Mutating a minibinder against L-rhamnose mutarotase

The target is L-rhamnose mutarotase from Victivallis.

Target sequence: MRNAFLLKLRPGCAEEYRRRHAAIWPDMLRALRNAGVADYTIWLDSRSGTLFAQRIVAAPERLDALRRDPVFQRWQESMAELLEPDPDGCGPSTVPLEELFHLD

Starting binder: QTEEFIDFLSDNLGISDVFVERFLQRKGIDPSDPASLRRAYRTSPSFRRVFRRAVRNLAAQRGITSRRGRRELRRQKARQFFQ

Backbone model:
């Protein structure tokens, strides 16, 4: 199933964000694959700093389990400084998206 | 801390458990204690907004789009975790 969400980059962080993903940890790649994540793409609207992420997930519970994986948590912690925080202070600002249309 | 409440927030906010744990810790909220959660809901606007956002996202995932339906889901989750 497809899963998509928005994040927001802090101003001036696009190049570092790209660089860190180009050097993504091998353990993080393994964690994603073991969780059944595929076709993971992150797009940037450079004018607004909005990141659009889309991925295929094997099952929602596998994605929930991934959020509890220590490697994933360390990766998310390392990346948080590049992202706008949630206004209420609960992690990075993250907006889940609803799929309205898909054509194979 | 109750893994069930932390998981409820992280799953429905789409963030790692570690961020939820830090948020609760900074606010002095004990997720293993329903009285602590009730007190936080009554006294902390940011906790209320975070909880309500998680419920709104869960409602959307379930196809619940009406204000009444969302309110009922919120009350159900408050009973589940705050009692």
């Amino acid at each position: 199933m497809r899963n998509a969400f928005l994040l927001k980059l802090r101003p001036g962080c696009a190049e570092e964000y790209r660089r860190r993903h180009a050097a993504i940890w091998p353990d993080m790649l393994r964690a994603l694959r073991n969780a059944g994540v595929a076709d993971y793409t992150i797009w940037l609207d450079s004018r607004s700093g909005t990141l659009f992420a889309q991925r295929i997930v094997a099952a929602p519970e596998r994605l929930d389990a991934l959020r509890r994986d220590p490697v994933f948590q360390r990766w998310q912690e390392s990346m948080a400084e590049l992202l706008e925080p949630d206004p209420d202070g609960c992690g990075p600002s993250t907006v889940p998206l609803e799929e309205l249309f898909h054509l194979d | 801390q109750t893994e069930e409440f932390i998981d409820f927030l992280s799953d429905n906010l789409g963030i790692s458990d570690v961020f939820v744990e830090r948020f609760l810790q900074r606010k002095g909220i004990d997720p293993s204690d329903p009285a602590s959660l009730r007190r936080a809901y009554r006294t902390s606007p940011s906790f209320r907004r975070v909880f309500r956002r998680a419920v709104r996202n869960l409602a959307a995932q379930r196809g619940i789009t009406s204000r009444r339906g969302r309110r009922e889901l919120r009350r159900q989750k408050a009973r589940q975790f705050f009692q």

All structures and outcomes here are computed predictions, not measurements.

The first variant, D11Y+L13K+N57S, leaves predicted affinity about unchanged. In the binder's first helix, Y11 removes a negative charge near target D64 but gives up a salt bridge to target R68. K13 gains salt bridges to target D86 and D88, while S57 loses touch with target P96. Gains and losses may cancel, and the starting design remains the current lead.

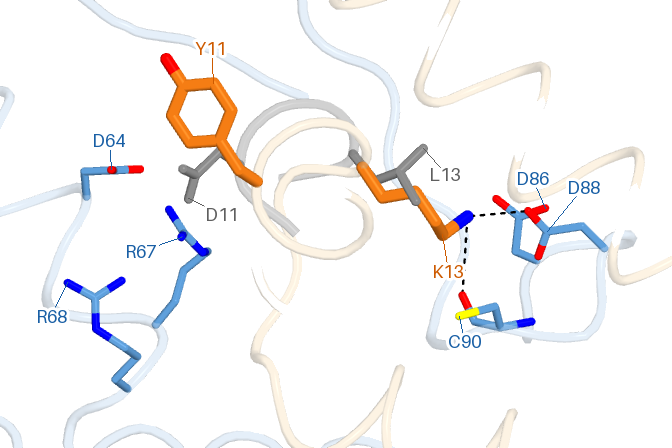
L13K and D11Y near target D64, R68, D86 and D88, with old side chains gray, new ones orange and target residues blue. Throughout, dashed lines are the polar contacts of just the one model drawn; the text follows the consensus of the predictions, so the two can differ.

With D7H+D11N+Q80E, predicted affinity increases. H7 replaces a salt bridge to target R68 with a hydrogen bond. N11 also gives up its bridge, but stays against target D64 without the like charge, which may help. Binder position 80 makes no steady contact before or after. All three mutations carry forward in the new lead.

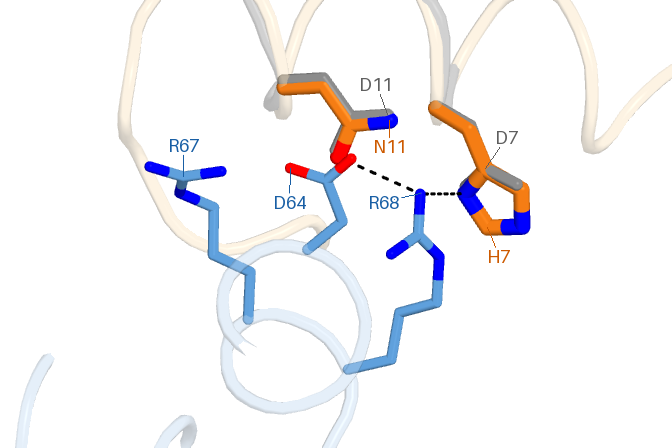
D11N and D7H beside target D64, R67 and R68.

F19M+V50I is predicted to weaken binding. F19, in the binder's second helix, lies against target Q76, A80, G91 and P92, and methionine loses A80. I50 keeps valine's partners, target D88 and C90. A flat ring may fill the site at 19 better than a flexible chain.

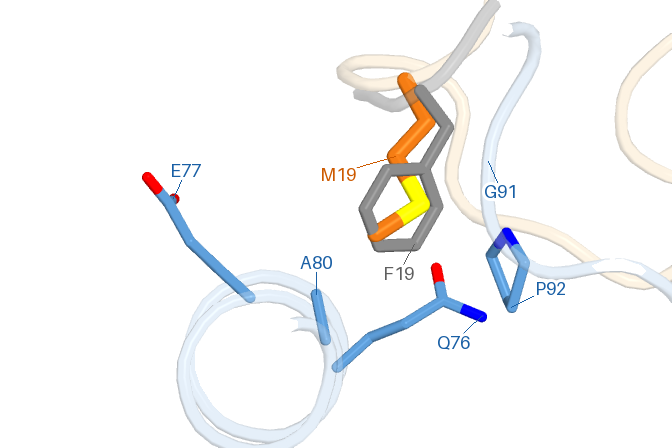
F19M among target Q76, A80, G91 and P92.

Computed binding goes down sharply with G14R+F19L+R22E. R14, in the loop between the binder's first two helices, hydrogen-bonds to target N3 but brings positive charge near target R55 and R67. L19 loses target A80 and P92, and the charge reversal at 22 removes a salt bridge to target E77. Any of these could contribute.

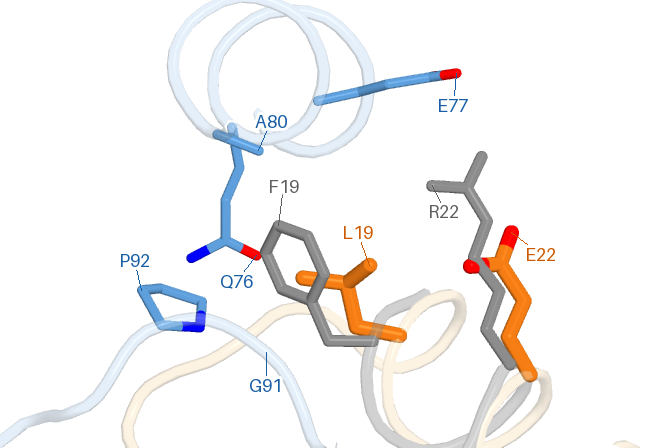
F19L and R22E with target E77, A80 and P92.

S10Q+V18E makes the modelled interaction much weaker. Q10 gains contact with target R67. Binder V18 rests against target E77, whereas E18 touches target Q73 instead, perhaps because an acid is a poor neighbor for another acid.

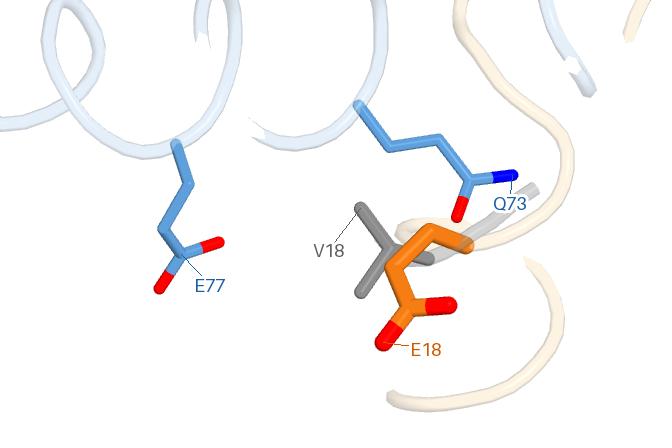
V18E beside target Q73 and E77.

Predicted affinity decreases with L13M+I15E. Like the leucine it replaces, M13 only grazes the target. E15, in the binder's loop, hydrogen-bonds to the backbone of target C90 and G91 but sits near the like charge of target D86. Binder R26 also loses its hydrogen bond to target G89. The new bonds may not repay the cost of placing an acid here.

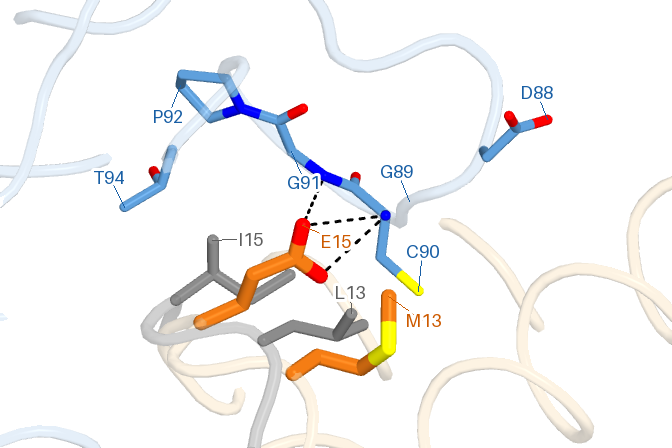
I15E and L13M along target D88 to P92 and T94.

With G14L+F23W, the modelled interaction gets stronger. Where glycine hardly reaches the target, L14 settles against target F5 and P96, a good match for a nonpolar side chain. W23 keeps phenylalanine's contacts with target G89 and C90 and adds a hydrogen bond to the backbone of target D88, something a phenyl ring cannot donate. Binder L13 also gains a backbone hydrogen bond to target T94. Either mutation could be responsible, and both enter the current lead.

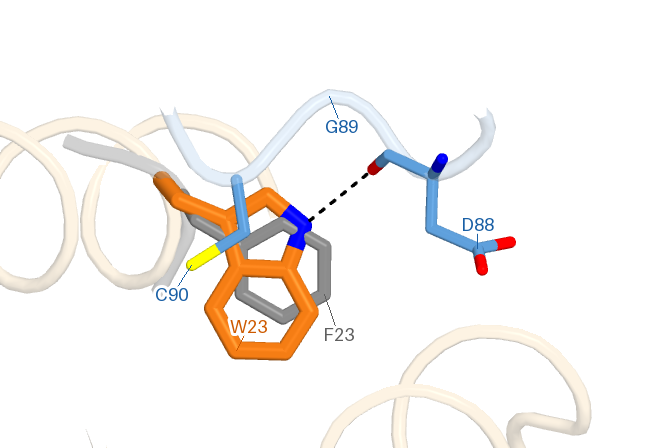
F23W against target D88, G89 and C90.

E3D+L13P+S46Y is less likely to bind, by the model. Binder position 3 has no steady contact either way, and Y46 only brushes target D88, which serine sits against. P13 loses the backbone bond to target T94, and its neighbors L14 and I15 lose target P96 and C90. Proline lacks an amide hydrogen and restricts the backbone, so it may distort this stretch.

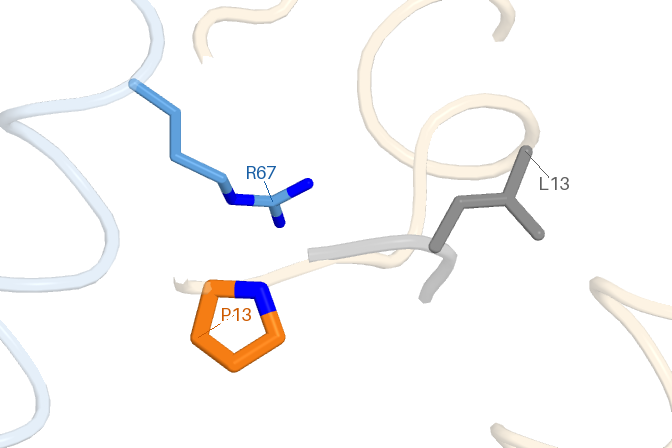
L13P near target R67, with the old binder laid onto the new pose.

For L14Q+V18Q, computed binding goes down. Q14 only skims target F5 and P96, and Q18 keeps target Q73 but loses E77. Both mutations put a polar amide in place of a hydrocarbon, which probably fits these surfaces less snugly.

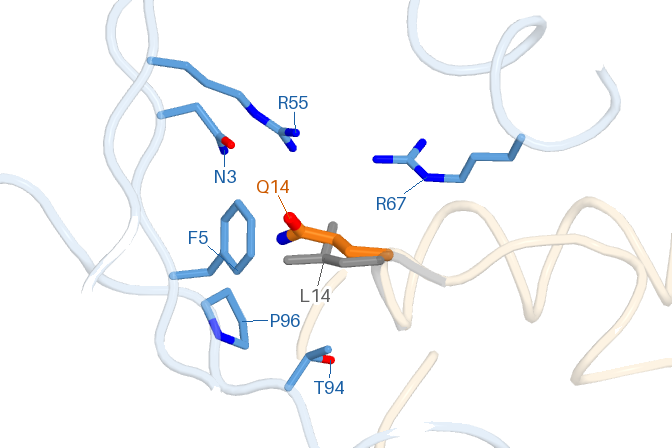
L14Q near target F5, T94 and P96.

S16D+F19Y+R49K is predicted to weaken binding greatly. Binder S16 nestles against target F72, Q73 and Q76 and hydrogen-bonds to the backbone of target R67. D16 loses that bond and brings a charge into close quarters. Y19 loses target Q76 and A80, suggesting that its hydroxyl is hard to accommodate, and K49 lacks arginine's salt bridge to target D88.

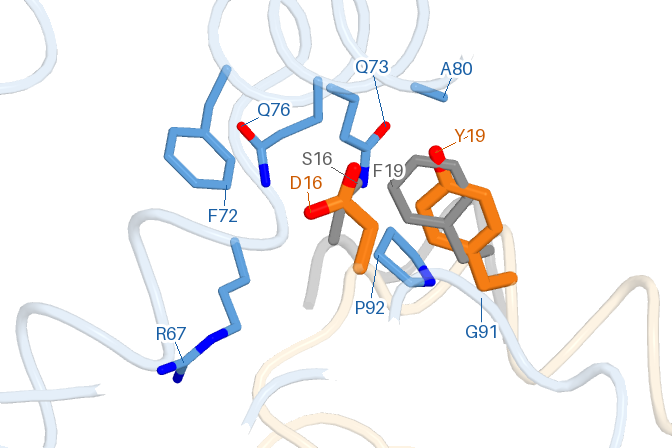
F19Y and S16D with target R67, F72, Q73, Q76 and A80.

With E3D+S16K, predicted affinity decreases steeply. The model cannot place this binder reliably, so there are no new contacts to read. Since binder E3 has no steady partner in the current lead, the likelier cause is a long, charged lysine in serine's small site.

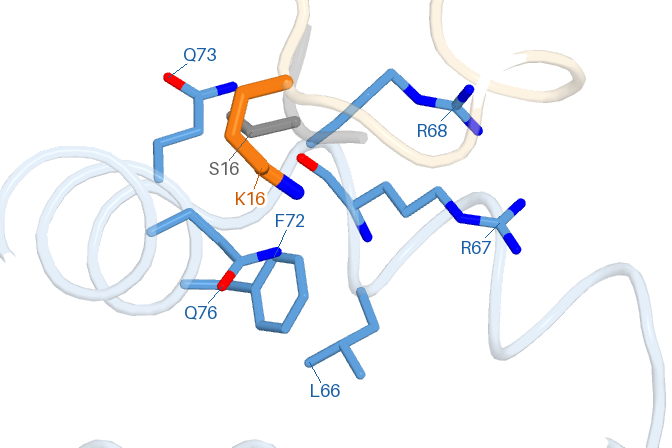
S16K near target R67, F72, Q73 and Q76.

The modelled interaction gets far weaker with S16F+V18K. F16 lies against target Q73 and E77, leaving target F72 and Q76, as though too large for serine's place. K18 has no steady contact, although its charge might have suited target E77.

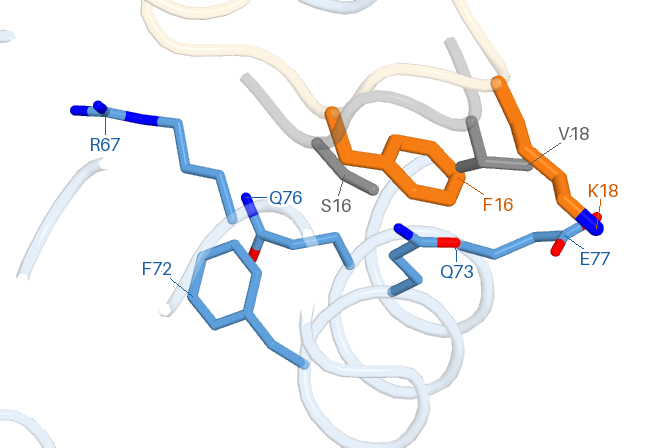
S16F and V18K beside target F72, Q73, Q76 and E77.

I15D+F19L+V20I is much less likely to bind, by the model. D15 trades contact with target C90 for a hydrogen bond to the backbone of target G91, while I20 now reaches C90. L19 keeps only glancing contacts, and the whole binder shifts, possibly because two nonpolar anchors change together.

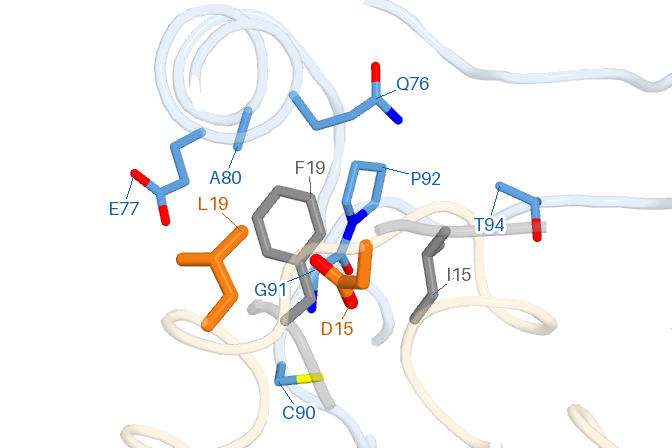
F19L and I15D with target Q76, A80, C90 and G91.

Computed binding drops heavily with L14R+S46V+R49W. No dependable pose emerges, so the explanation rests on the old contacts. The mutations remove the leucine touching target F5 and P96 and, in the binder's fourth helix, replace two polar partners of target D88 with side chains that cannot balance its charge.

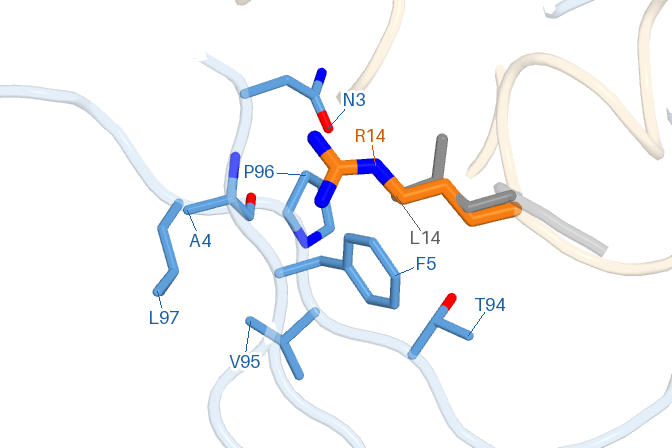
L14R near target F5, T94 and P96, with the variant laid onto the earlier design's pose.

N12Q+S16A is predicted to strengthen binding. Binder position 12 makes no steady contact in either form. A16 gives up the hydrogen bond to target R67 but stays against target F72, Q73 and Q76, and binder V18 gains a backbone hydrogen bond to Q73. Given the results with aspartate, lysine and phenylalanine, small size seems to matter more here than serine's hydroxyl. Both mutations join the current lead.

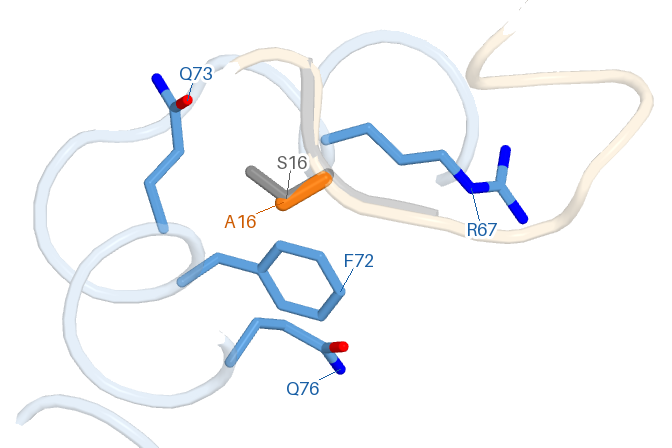
S16A among target R67, F72, Q73 and Q76.

R26M+R53N brings a large decrease in predicted affinity, and the binder's placement becomes uncertain. In the current lead, R26 hydrogen-bonds to the backbone of target G89, and R53 forms salt bridges with target D86 and D88. Removing both arginines probably leaves this acidic loop poorly matched.

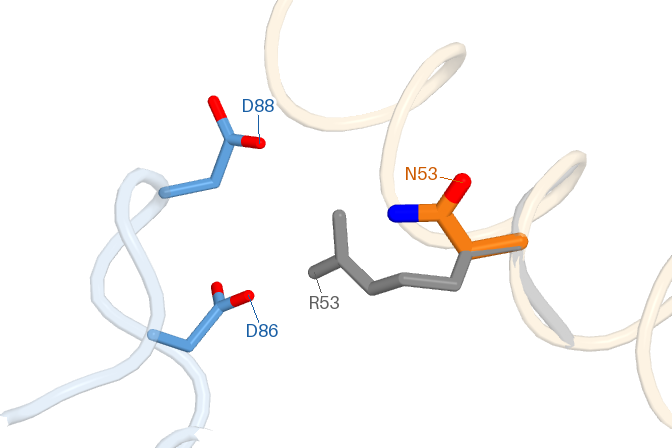
R53N near target D86 and D88, with the variant laid onto the earlier design's pose.

With E3D+D17G+R53N, the modelled interaction gets weaker. In the current lead, binder E3 and D17 both form salt bridges to target R68. The shorter D3 loses its bridge, and G17 keeps only a backbone hydrogen bond to target R67. N53 has no steady contact. Charge pairing is lost in separate places, so no single mutation can take the blame.

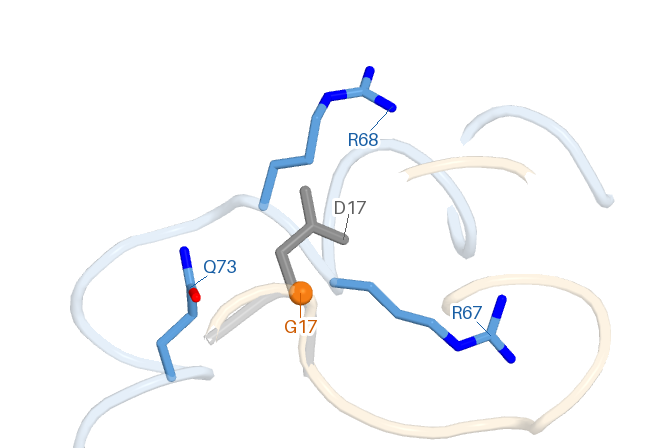
D17G beside target R67, R68 and Q73.

The best design overall carries D7H+D11N+N12Q+G14L+S16A+F23W+Q80E. Its predicted affinity is far higher than the starting design's, and its interface is modelled with confidence.

Final binder: QTEEFIHFLSNQLLIADVFVERWLQRKGIDPSDPASLRRAYRTSPSFRRVFRRAVRNLAAQRGITSRRGRRELRRQKAREFFQ

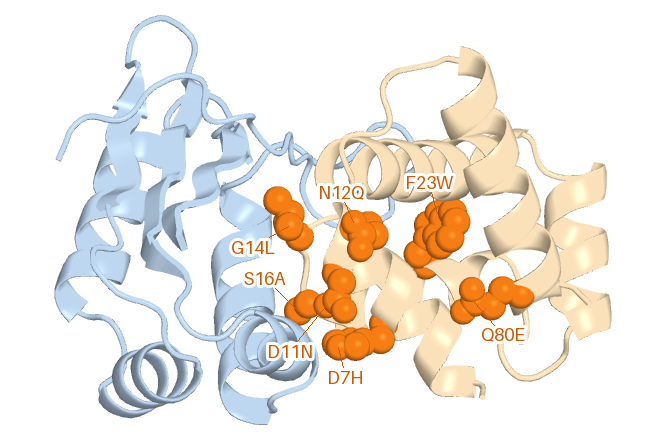
The final complex, with the target pale blue, the binder pale orange and side chains that differ from the start as orange spheres.

The predictions favor a mostly nonpolar center flanked by complementary charges, though every preference is inferred from mutations made in groups. In the center, they favor binder L14 against target F5 and P96, I15 against target C90, a small residue such as A16 against target F72, Q73 and Q76, and V18 against target Q73 and E77. Binder F19 suits the site between target Q76, A80, G91 and P92, and W23 offers the target's D88 to C90 loop both a ring and a hydrogen bond.

Around that center, they favor binder arginines at 26, 49 and 53 facing the same acidic loop, and at 22 facing target E77. Target R68 is well matched by binder E3, H7 and D17, while a neutral residue at 11 avoids like charge beside target D64. The changes to avoid, by the model, are proline at 13, polar or charged side chains at 14 and 18, acids at 15, bulk or charge at 16, methionine, leucine or tyrosine at 19, and loss of the arginines facing the acidic loop.